The target is a transposase IS204/IS1001/IS1096/IS1165 DDE domain-containing protein from Bacteroidota.

Target sequence: MIAGTKADTVIAVIEKIALKQRNLVEEITLDMAGNMNLIAKKCFPNATRVTDRFHVQKLATEALQEIRIKYRWEAIDQENNAIEKAKKSKSNFESQILSNGDTLKQLLARSRYFLYKNKSRWTQNQTQRSSLLFELYPDILKAYDLTQDLRTIFEKKN

Starting minibinder sequence: MAKSREELREEAQELFREFQKKYYKAKRERKKKGGDSRASPSEIIEALLDLADDLQKLLKEEDEDE

All structures and binding outcomes here are computed predictions; none is measured.

## Variant 1

Binder F19 rests against target L59, A60 and A63, and binder A52 against target K142 and L146. What follows from F to N at position 19 with A to E at position 52?

Result: The variant ranks far worse than its parent, the starting design, and is dropped. No reliable pose emerges. Polar groups probably suit these largely nonpolar contacts poorly, though neither mutation is isolated.

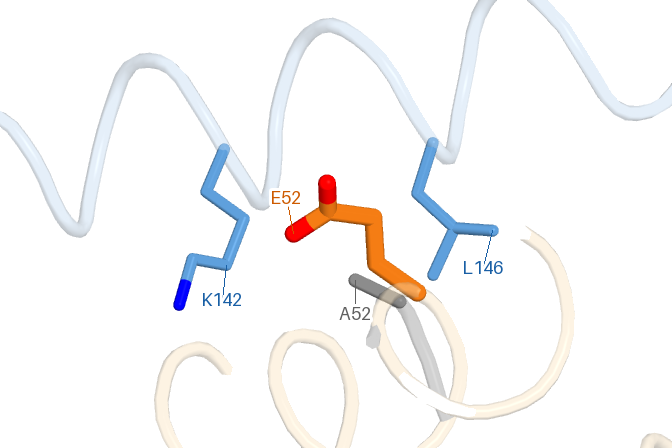
A to E at position 52, overlaid on the parent's pose near target K142 and L146, with the old side chain gray, the new one orange and target residues blue. Throughout, dashed lines are the polar contacts of just the one model drawn; only those that persist from model to model count as bonds in the text.

## Variant 2

In the binder's second helix, L48 sits among target A60, A63, L64, A143 and L146. How does L to F at position 48 fare?

Result: It ranks far higher and becomes the parent. F48 keeps those contacts and adds target T147, suggesting that the ring fills this hydrophobic pocket better. Binder R9 gains backbone hydrogen bonds to target I153 and E155, and binder A12 meets I153, while binder F16 and F19 lose some packing.

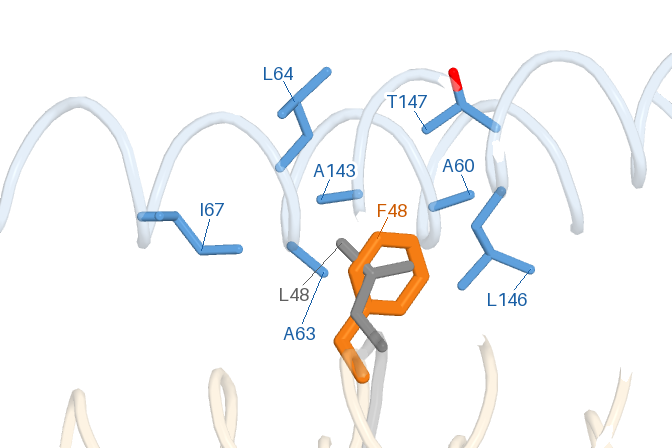
L to F at position 48, among target A60, A63, L64, A143, L146 and T147.

## Variant 3

Binder R9 hydrogen-bonds to the backbone of target I153 and E155. Binder Y23 touches target L59 and hydrogen-bonds to target E62. What about R to S at position 9 with Y to N at position 23?

Result: The pair is computed to be strongly unfavorable, so the parent stays. The binder cannot be placed confidently. Both shorter side chains may fall short of their partners, and either could be responsible.

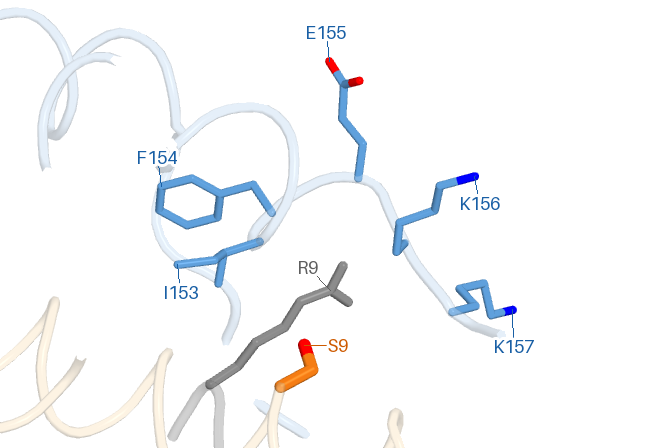
R to S at position 9, beside target I153, F154 and E155.

## Variant 4

Binder L51, in the second helix, touches target L146. What does L to F at position 51 do?

Result: The ranking is about the same, and L51 stays. F51 adds target L150, but binder F16 loses L150 while gaining target H55. Packing seems merely redistributed.

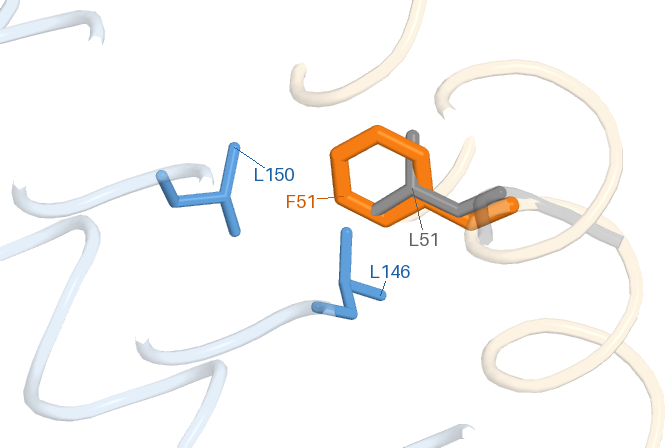
L to F at position 51, with target L146 and L150.

## Variant 5

From the first helix, binder F16 contacts target M32, V56, L59 and L150. How does F to I at position 16 compare?

Result: It is predicted to destabilize the complex greatly and is discarded. I16 keeps M32 and V56 and reaches target F154, but loses L59 and L150. Binder R9's backbone bonds and A12's packing also vanish. The smaller, branched side chain probably cannot span the patch as the ring does.

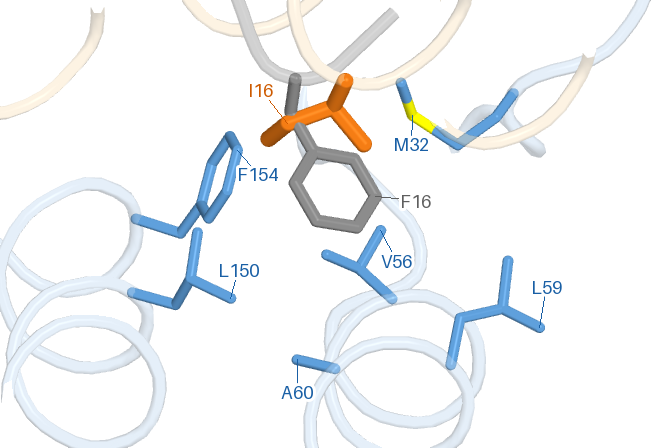
F to I at position 16, among target M32, V56, L59, L150 and F154.

## Variant 6

Binder L51 touches target L146, and binder L55 touches target L146, L150 and I153. What happens with L to F at position 51 plus L to I at position 55?

Result: The variant ranks roughly level with the parent, which stays. F51 gains L150 as binder I55 and F16 lose it, and binder R9 loses its bond to target E155. The gains and losses appear to cancel.

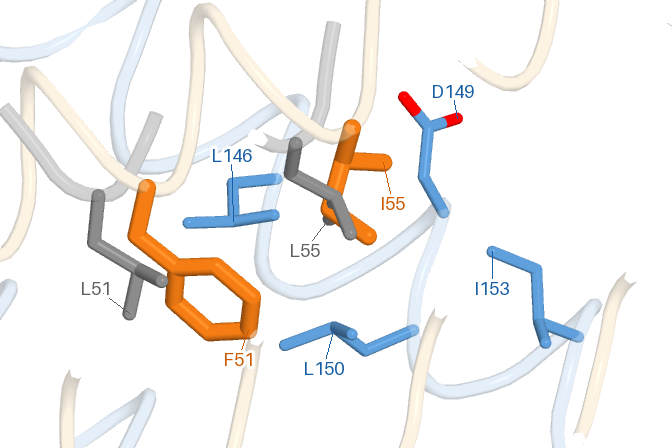
L to F at position 51 and L to I at position 55, near target L146, L150 and I153.

## Variant 7

Binder R38 forms a salt bridge with target D77, and binder A52 lies against target K142 and L146. What comes of R to E at position 38 with A to E at position 52?

Result: The pair ranks lower and is dropped. E38 has no stable target contact, and E52 keeps L146 but sits near the negative target D149. Binder D53 loses its salt bridge to K142, and binder L49 loses target D139 and K142. Lost charge pairing and new repulsion may both contribute.

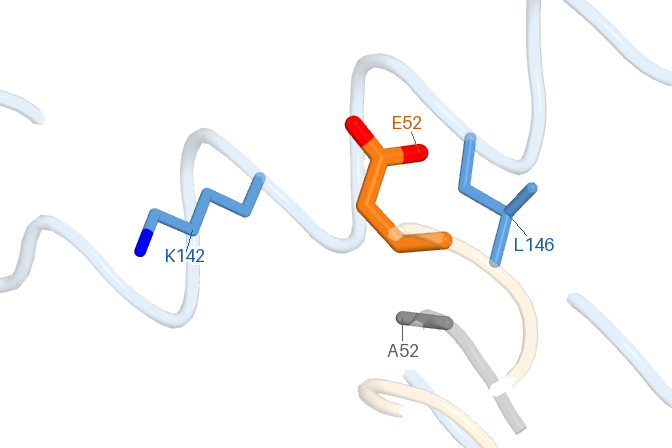
A to E at position 52, beside target K142 and L146.

## Variant 8

Binder D53 makes a salt bridge to target K142. What is the effect of D to L at position 53?

Result: The mutation is computed to be unfavorable, and D53 stays. Leucine finds no lasting partner, and binder A52 also loses K142. The charge pair likely helps seat the second helix.

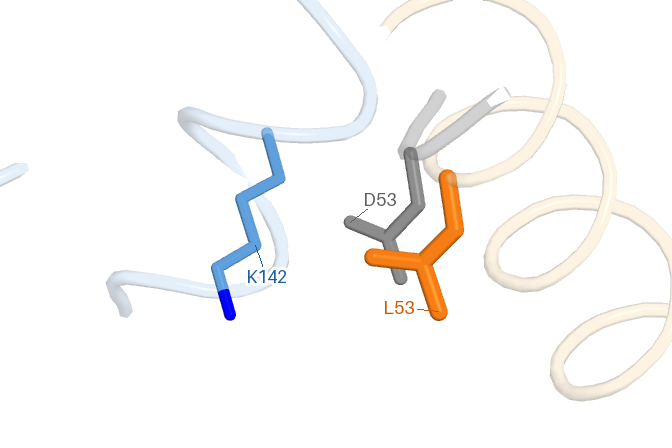
D to L at position 53, near target K142.

## Variant 9

Binder R5 hydrogen-bonds to the backbone of target T152 and E155. Where does V in its place, R to V at position 5, rank?

Result: About level, so the parent stays. V5 makes no consistent target contact, while binder Y24 gains a hydrogen bond to target H55. The bonds at this end of the helix may contribute little.

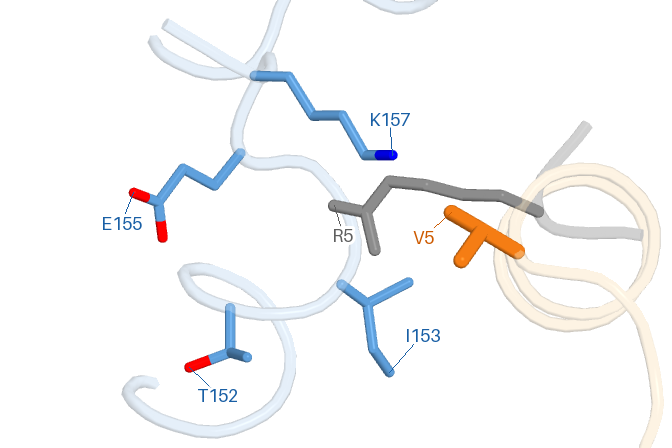
R to V at position 5, near target T152, I153, E155 and K157.

## Variant 10

Binder Y23 engages target L59 and E62, while binder P41 only grazes target E66. How do Y to E at position 23 and P to F at position 41 fare together?

Result: They rank far worse and are discarded. With no dependable pose, the cause is uncertain. E23 removes a ring and may repel target E62, while F41 might fit its charged surroundings poorly.

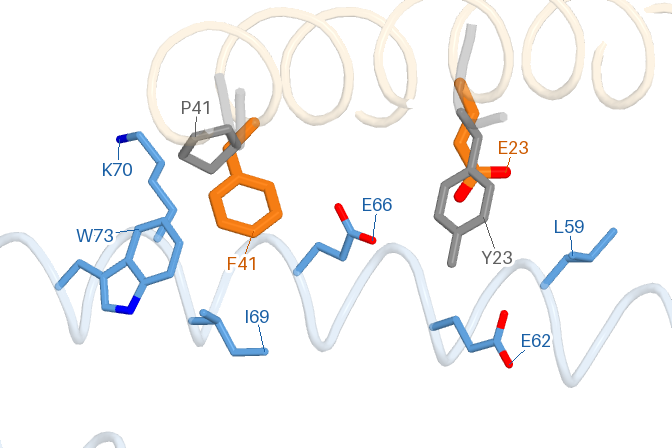
Y to E at position 23 and P to F at position 41, with target L59, E62, E66 and K70.

## Variant 11

Binder R17 leans on M32 in a target loop. What does R to Y at position 17 bring?

Result: The ranking hardly moves, and the parent stays. Y17 instead touches target G34 and hydrogen-bonds to its backbone, apparently an even trade.

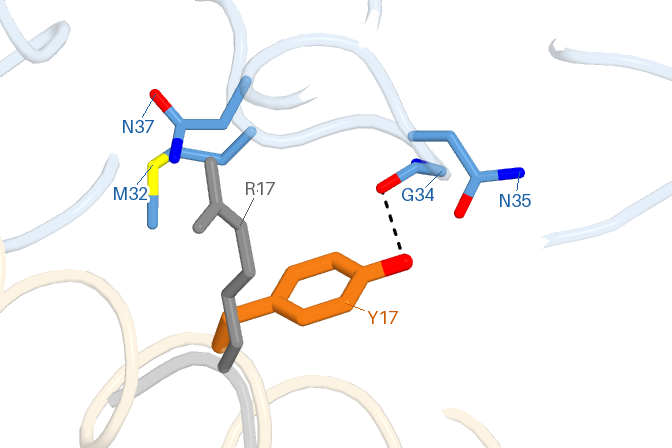
R to Y at position 17, near target M32, G34, N35 and N37.

## Variant 12

Binder R5 still bonds to the backbone of target T152 and E155. What about R to Q at position 5?

Result: It is computed to be about neutral and is not kept. Q5, like valine, holds no regular target contact, suggesting that these bonds are dispensable.

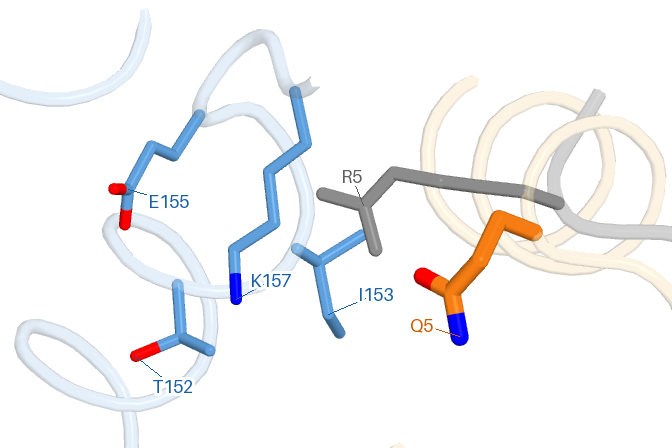
R to Q at position 5, near target T152, I153, E155 and K157.

## Variant 13

Binder E10, in the first helix, has no persistent target contact. What follows from E to R at position 10?

Result: The variant ranks much like the parent, which stays. R10 finds no partner either, which probably explains why reversing the charge matters so little.

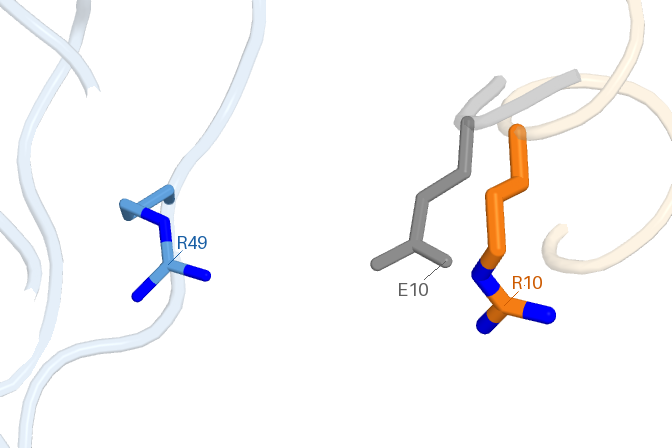
E to R at position 10, with target R49.

## Variant 14

Binder R17 touches target M32, and binder P41 brushes target E66. What happens with R to Q at position 17 and P to R at position 41?

Result: The pair is predicted to stabilize the complex, and this variant becomes the parent. Q17 only skims target T51. R41 lies along target E66, I69 and K70 and forms a salt bridge with E66, which binder K27 gives up. Arginine's reach and charge plausibly help, but neither mutation is tested alone.

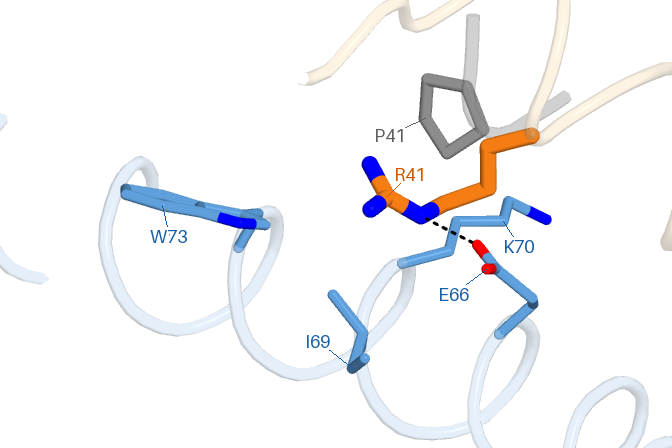
P to R at position 41, with target E66, I69, K70 and W73.

## Variant 15

Binder Y23 rests on target L59 and hydrogen-bonds to target E62. How does Y to W at position 23 compare?

Result: The ranking is essentially unchanged, and Y23 stays. W23 contacts both residues without the hydrogen bond, so aromatic packing may be enough here.

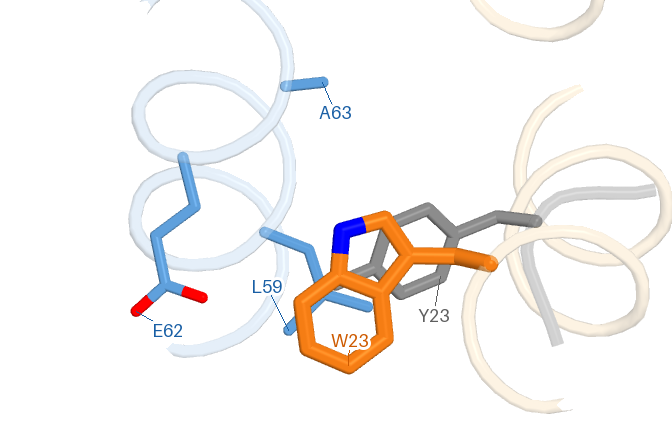
Y to W at position 23, beside target L59, E62 and A63.

## Variant 16

The binder's own L59 touches target D149, while binder E62 has no settled target contact. What comes of L to M at position 59 with E to Y at position 62?

Result: The pair is computed to be roughly neutral and is not kept. M59 adds target I153, and Y62 finds no partner. Binder L8 also meets I153, and binder Q20 bonds to the backbone of target M32. These added contacts do not explain the level ranking.

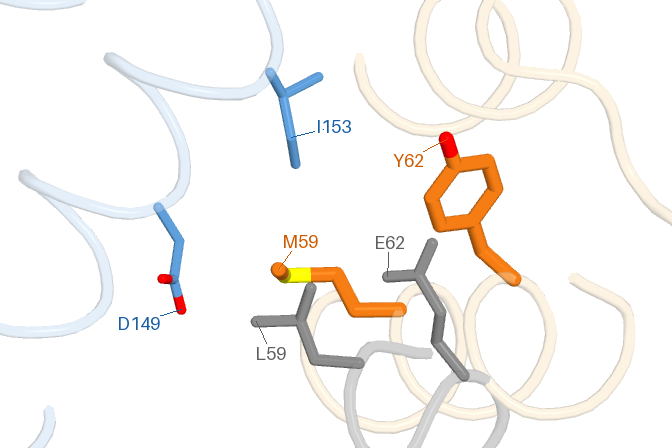
L to M at position 59 and E to Y at position 62, with target D149 and I153.

## The final design

Variant 14 is the best overall and ranks far better than the start. It carries R to Q at position 17, P to R at position 41 and L to F at position 48.

Final sequence: MAKSREELREEAQELFQEFQKKYYKAKRERKKKGGDSRASRSEIIEAFLDLADDLQKLLKEEDEDE

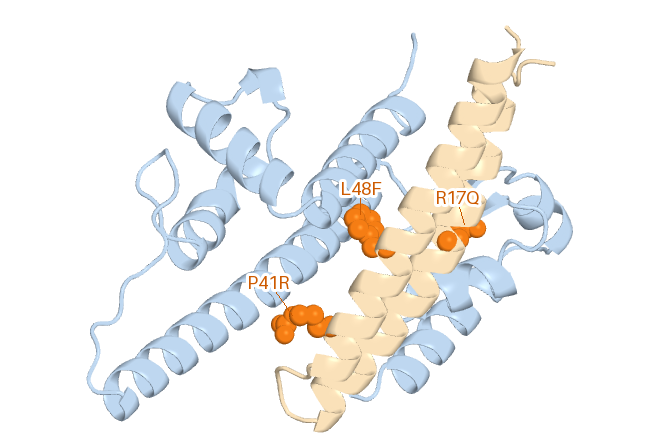
The final complex, with the target pale blue, the binder pale orange and side chains that differ from the start as orange spheres.

## What this target wants

The predictions favor aromatic anchors on both binder helices: F48 in the pocket around target A60, L64 and L146, and F16 against target V56, L59 and L150. Leucine at 48 or isoleucine at 16 ranks far lower. Binder positions 51 and 55 tolerate the hydrophobic alternatives tried.

Around this core, the predictions favor complementary charge: binder D53 opposite target K142 and, with evidence only alongside Q17, binder R41 opposite target E66. Keeping binder R9, F19 and an aromatic residue at 23 looks prudent, although their losses are seen only in paired mutations. Binder positions 5, 10 and 17 appear permissive.

The predictions argue against shrinking the anchors or removing the salt bridge to K142 and, less certainly, against acidic side chains at binder positions 23, 38 and 52, near target E62, D77 and D149 respectively.